# Reading a nanobody interface on a bacterial CBS-domain protein

A glutamate on one of the target's strands meets the starting nanobody through both its backbone and its charged side chain. The target is a bacterial cytosolic protein with multiple CBS domains, and the sequence here may cover only part of it.

Target: MGETINDQVAKHIEIRNNQIVVEVTPQLTNQFGTLSKSVTVAIIEETIKSVMRKHKKLEVMIESLNIFYIRTVQIESEVEVLYTILDMGRNFAKVEVSMESAKQPVAKALIMCQLLDH

Starting nanobody: QVKLEESGGGSVQTGGSLRLTCAASGRTEDIFLSGWFRQAPGKEREFVSGIFRSGVVIGYADSVKGRFTISRDNAKNTVDLQMNSLKPEDTAIYYCAANDPLIVRLRESGFDYWGQGTQVTVSS

A model of the two together, with the target as the first chain:
């Protein structure tokens, strides 16, 4: 069974179905015209909250967020936000977020969530 | 399956204030990002301000920064735009918008649901 280029793209998309897209516009940038760090954190936190609500029907509280900033991103760039649920128990979830632009790493975060009343 | 309705538009003199309200109904729990856009005569629809479902503000257009404040009330399913120190250049049809997909794109194509618009007119 051979895979075509389109099959490989479709498979890649499935692997990254936890992907969110951010367009970097001036409203999202700091005084240097690069994606703001505070906006980056907000996007990560809001993404996790929304994903848990939509796909797991769980409300969550962010207990901790550890982020490493790797590369700045300029206006008019597009950032992909990828998440992976690493572990999930009765009352907690551990989530990893990777941010990329033009296939280059932008940031990486590890988040611990408290799962609320479920 | 989200319906948006704007209210609060009208006429005001330069320096005045208006508060716009966007009421959401339907599957409002699916909303990720809400925002306000405006369209002046002969211009493209432009982003004014956005807010996440949690109430975290994600931005303001430079032209309104410091004068406009976006807020939301999840109990009422409303998103408000408080507009102070209004100028004739703020004259436009103001549109409420929201998206369901996890997309942060602060332009028309980034939003799935739209209200009908409300006119704001600022006279000299």

Numbering runs sequentially along each chain. All structures and binding outcomes are computed estimates, and none has been measured.

The binder's CDR3 loop lies along the target's Ile20–Glu23 strand, while CDR1 and CDR2 face the helix running through Glu46 to Lys54. Each design is compared with the parent sequence, the best found up to that point.

## The helix and the strand

Problem: What does R53W do in CDR2?

Solution: It outperforms the parent in silico and is carried forward. The binder's Arg53 lay against the target's own Arg53, bringing like charges together. Tryptophan keeps the packing without the charge, and the backbone of the binder's Ile31 gains a hydrogen bond to that target arginine. Relief of repulsion may contribute in this setting.

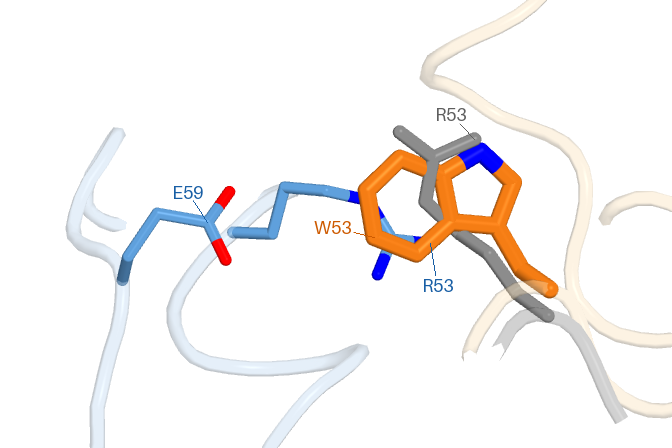
R53W beside target Arg53 and Glu59, with the old side chain gray, the new one orange and target residues blue. Each close-up shows one of several predicted models, with close polar atoms joined by dashes; the discussion ignores those that don't recur across predictions.

Problem: How do I31H in CDR1 and R105N in CDR3 fare together?

Solution: The pair is predicted to be strongly deleterious, and no reliable pose emerges. In the parent, Ile31 bonds through its backbone to target Arg53, and Arg105 forms salt bridges with target Glu23 and Glu78. Neutral asparagine cannot form such bridges, though the histidine may share the blame.

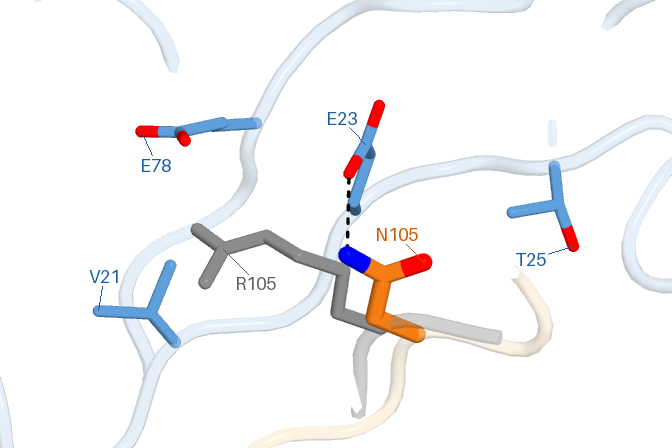
R105N with target Val21, Glu23, Thr25 and Glu78.

Problem: What about R105S alone?

Solution: This design underperforms badly in silico. Serine touches and hydrogen-bonds to target Glu23, but the salt bridges vanish. The binder's Glu29, Ile31 and Trp53 also lose hold of target Arg53, and new packing elsewhere does not compensate. This acidic patch appears to need a long, positive partner.

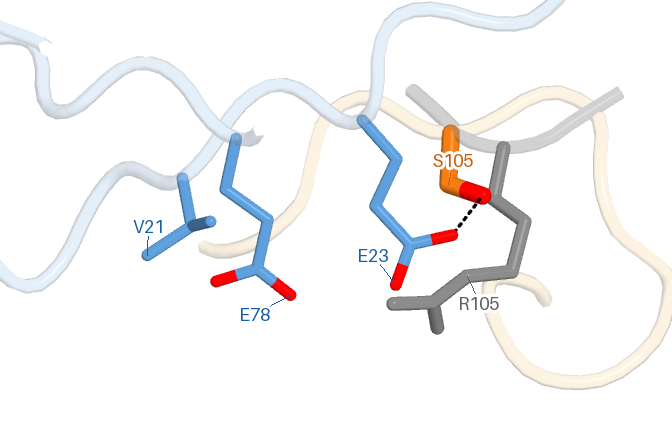
R105S with target Val21, Glu23 and Glu78.

## The loops around the basic patch

Problem: What follows from E29Y in CDR1 with D100E and P101G in CDR3?

Solution: The combination is predicted to be beneficial and becomes the parent sequence. Tyr29 keeps the backbone bond to target Arg53 and adds packing against it, a pairing that suits aromatic rings. Glu100 retains the backbone bond to target Lys54, while Gly101 gives up proline's faint touch there. The binder's Arg27 also no longer sits near the like-charged target Lys57. No single substitution can be credited.

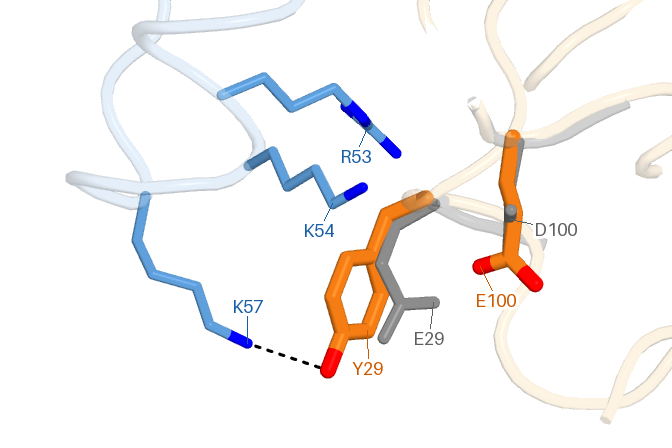
E29Y and D100E with target Arg53, Lys54 and Lys57.

Problem: How does a design with D30Y, V56L and R107G, one in each CDR, compare?

Solution: It falls far below the parent in silico, with no dependable bound arrangement. In the parent, Asp30 grazes target Lys54, Val56 rests on target Glu46, and Arg107 forms a salt bridge with target Glu23. Glycine removes that charge, a plausible cost, but the larger side chains could also interfere.

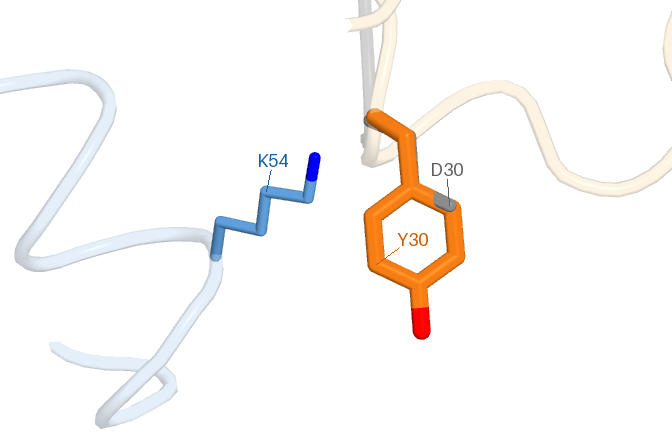
D30Y near target Lys54, with the variant laid onto the earlier design's pose.

## CDR3 along the strand

Problem: What is the effect of I103S in CDR3?

Solution: The prediction is beneficial, and serine is kept. Isoleucine only brushed target Val21, whereas serine sits against it and hydrogen-bonds to its backbone. The binder's Asp30 gains a backbone bond to target Lys54. Meanwhile, Leu102 loses its backbone pairing with target Val21, Arg105 its salt bridge to target Glu23, and Leu106 its contact with target Gln27. A small residue seems to fit the strand well enough to outweigh these losses.

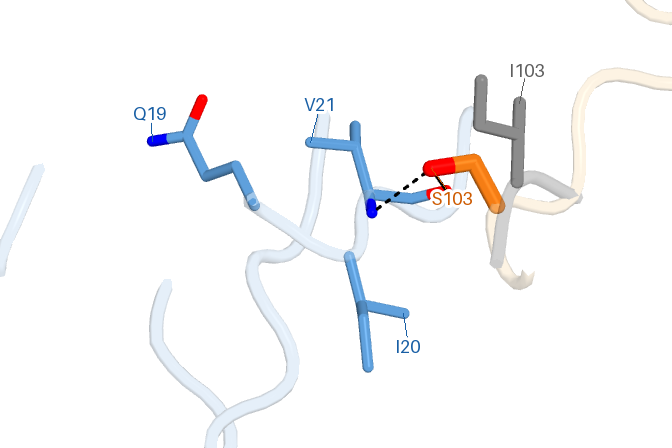
I103S with target Gln19, Ile20 and Val21.

Problem: And S103M at the same position?

Solution: Methionine underperforms serine in silico. It lies against target Val21 but loses the hydrogen bond, and the binder's Leu102 leaves target Ile20. The contacts that I103S gave up return without rescuing the design, again suggesting that bulk suits this position poorly.

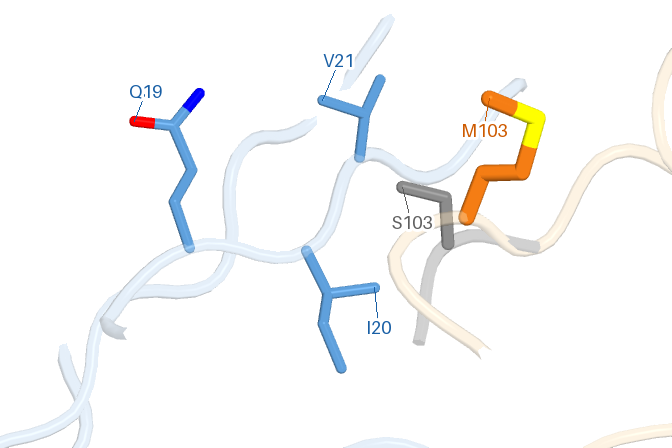
S103M with target Gln19, Ile20 and Val21.

Problem: How does G101R fare in CDR3?

Solution: It is predicted to be deleterious. Both glycine and arginine make only glancing contact with target Lys54. The binder's Ser103 loses its packing on target Val21, while Leu106 regains target Gln27. The contacts explain little, though added positive charge near a lysine may be unwelcome.

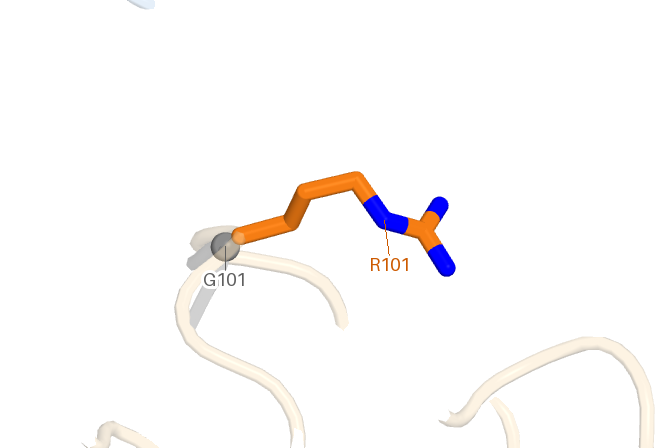
G101R, with no target residue close enough to be drawn.

Problem: What happens when S54M in CDR2 joins V104L and R105K in CDR3?

Solution: The design underperforms by a wide margin in silico. Met54 trades serine's side-chain hydrogen bond to target Glu46 for a backbone one, and packs on target Glu46 and Lys49. Leu104 keeps the strand pairing and reaches past target Val22 to Leu28 and Ile43. Lys105 still lies on target Val21 and Glu23 but lacks the salt bridge to Glu78, and the binder's Ser103 detaches from target Val21. The missing bridge is a likely cause, given R105S, but it is not isolated here.

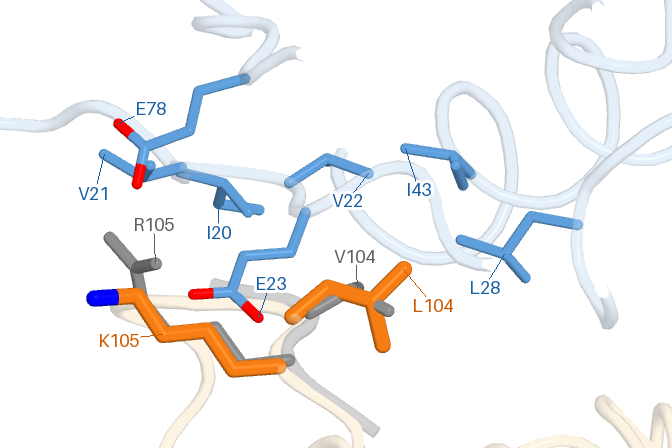
V104L and R105K with target Val21, Val22, Glu23, Leu28, Ile43 and Glu78.

## Packing against the helix

Problem: How do I31L in CDR1 and F52L in CDR2 compare with the parent?

Solution: Together they are predicted to be deleterious. Leu31 keeps the backbone bond to target Arg53, and Leu52 still touches target Glu46, though the binder's Val56 no longer does. New backbone bonds appear from the binder's Trp53 and Ser54 to target Glu46, and from Gly101 to target Lys54. Leucine may cover the helix less well than a ring, but the contacts leave the cause open.

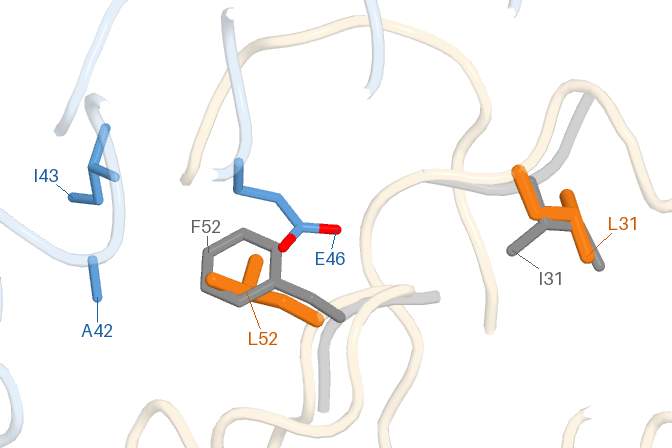
F52L and I31L with target Ala42, Ile43 and Glu46.

Problem: What does L102I do in CDR3?

Solution: It underperforms in silico. Leucine packs on target Ile20, and isoleucine adds Thr47, Ser50, Val51 and Lys54 on the helix. However, the binder's Val56 loses target Glu46, and Ser103 stops packing on target Val21. Branching close to the backbone may shift the loop at its neighbors' expense.

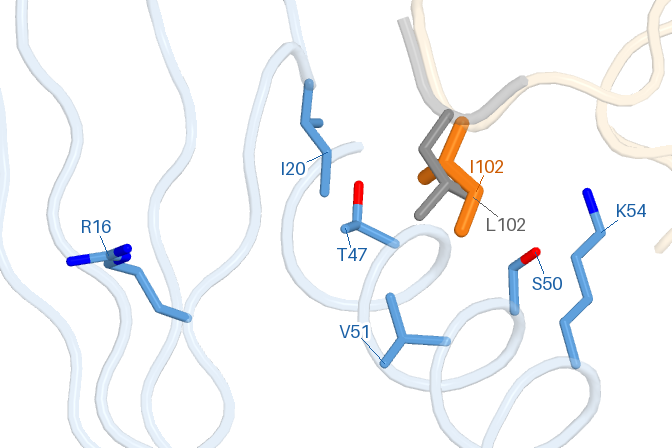
L102I with target Ile20, Thr47, Ser50, Val51 and Lys54.

Problem: What comes of F52D, S54Y and I58Y, all in CDR2?

Solution: The set is predicted to be severely deleterious, and the model finds no convincing pose. In the parent, Phe52 and Ser54 engage target Glu46, and Ile58 rests on target Leu28. Aspartate would put a negative charge beside that glutamate, and the tyrosines may crowd the interface. Their effects cannot be separated.

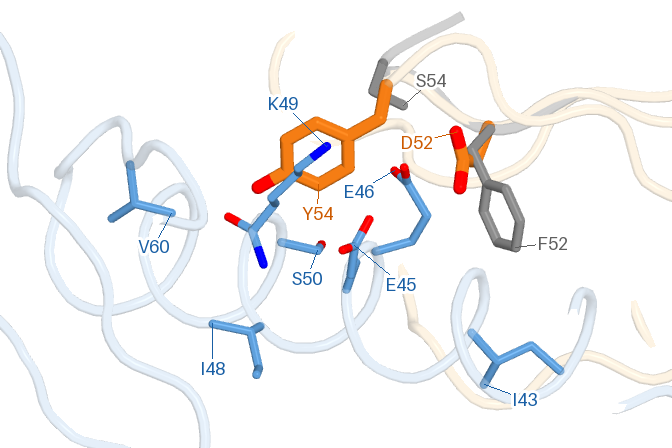
S54Y and F52D near target Ile43, Glu46, Lys49 and Ser50, with the variant laid onto the earlier design's pose.

Problem: How does F32Q fare in CDR1?

Solution: Glutamine underperforms phenylalanine in silico. The ring lies across target Glu46 and Ser50, and glutamine exchanges that packing for a hydrogen bond to Ser50. Broad nonpolar cover appears more valuable here than the polar link.

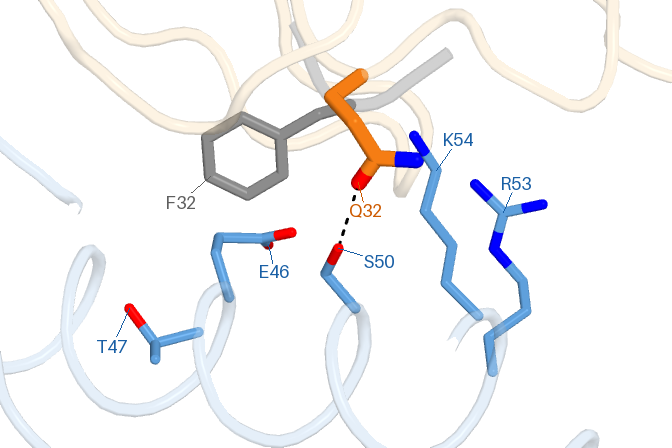
F32Q with target Glu46, Thr47, Ser50, Arg53 and Lys54.

## The basic patch and the nonpolar pocket

Problem: What results from W53R in CDR2 with E100T in CDR3?

Solution: The pair is predicted to be neutral, so the parent stays. Arginine again lies against the like-charged target Arg53, and Thr100 preserves the backbone bond to target Lys54. The binder's Ile31 and Val56 lose their contacts, while Leu106 gains target Gln27. Tryptophan's earlier advantage may depend on its surroundings, or threonine may offset its loss.

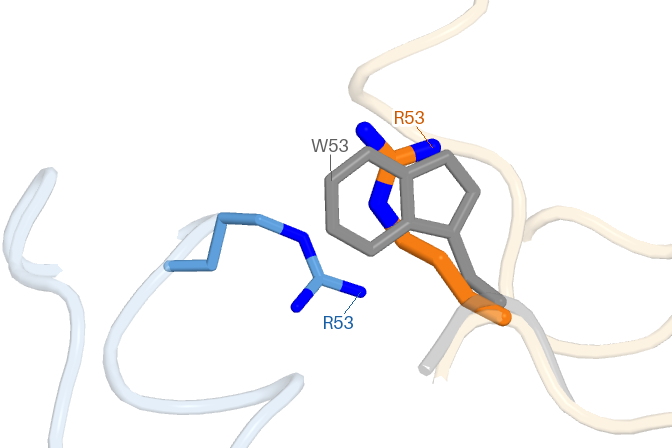
W53R beside target Arg53.

Problem: How do Y29S in CDR1 and S103G and V104I in CDR3 fare together?

Solution: The design roughly matches the parent in silico and is not adopted. Ser29 keeps the backbone bond to target Arg53 but loses the ring's packing. Gly103 forfeits serine's hydrogen bond and only skims target Ile20 and Val21. Ile104 holds the strand pairing and extends from target Val22 to Ile43. Gains and losses may cancel, or each may be small.

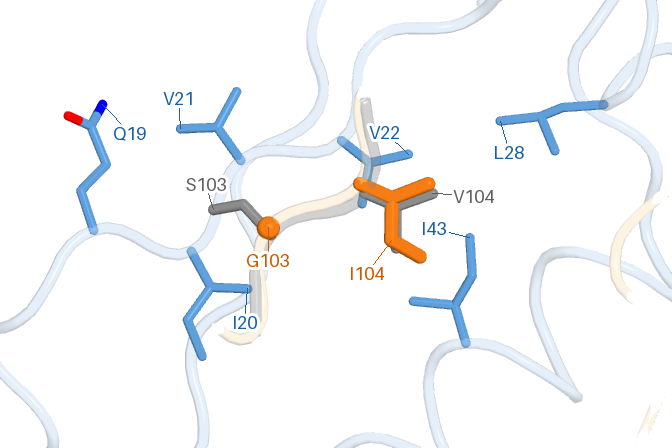
V104I and S103G with target Ile20, Val21, Val22, Leu28 and Ile43.

Problem: What is the effect of N99K with V104I, both in CDR3?

Solution: This design outperforms the parent in silico, and both substitutions are kept. Neither asparagine nor lysine at 99 touches the target consistently. Ile104 preserves the backbone bonds to target Val21 and Glu23 and adds Ile43 to its packing on Val22. Fuller nonpolar contact is a reasonable explanation, although an indirect effect of lysine remains possible.

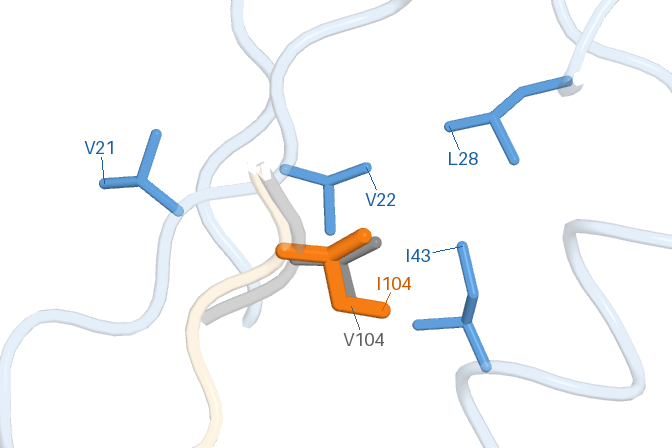
V104I with target Val21, Val22, Leu28 and Ile43.

## What the target wants

The best design carries E29Y, R53W, N99K, D100E, P101G, I103S and V104I. It far outperforms the starting nanobody in silico, and its interface is predicted with confidence.

Best sequence: QVKLEESGGGSVQTGGSLRLTCAASGRTYDIFLSGWFRQAPGKEREFVSGIFWSGVVIGYADSVKGRFTISRDNAKNTVDLQMNSLKPEDTAIYYCAAKEGLSIRLRESGFDYWGQGTQVTVSS

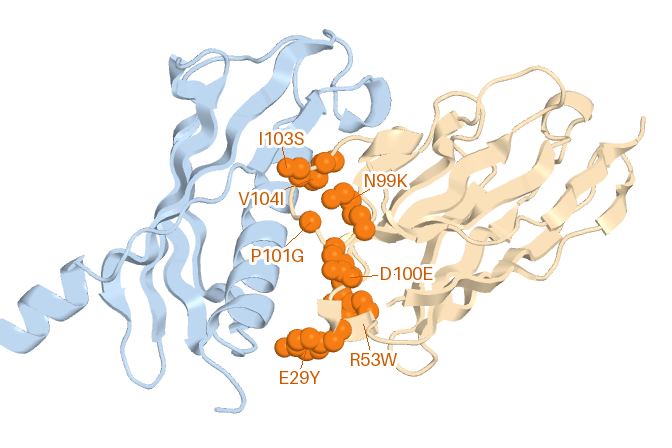
The whole final complex, with the target pale blue, the binder pale orange and side chains that differ from the start as orange spheres.

Along the strand, the predictions favor a CDR3 that pairs its backbone with target Val21 and Glu23. That loop does best with leucine at 102, a small residue such as serine at 103, and a branched nonpolar residue at 104 facing target Val22 and Ile43. Arginine at 105 is the clearest preference: it reaches target Glu78, and every design replacing it falls sharply, even with lysine. Arg107 pairs with target Glu23, though its role is not tested alone.

On the helix, the predictions favor Phe32 over target Glu46 and Ser50. The best design also keeps Phe52 and Ser54 against target Glu46, and Ile58 and Leu106 against target Leu28. Aromatic residues at binder positions 29 and 53 suit target Arg53 but appear replaceable, while positions 30 and 100 hold target Lys54 through their backbones.

The predictions argue against bulk at 103, arginine at 101, isoleucine at 102 and trading the ring at 32 for a polar group. Extra contacts at one position can still accompany weaker predicted binding when neighboring residues lose theirs.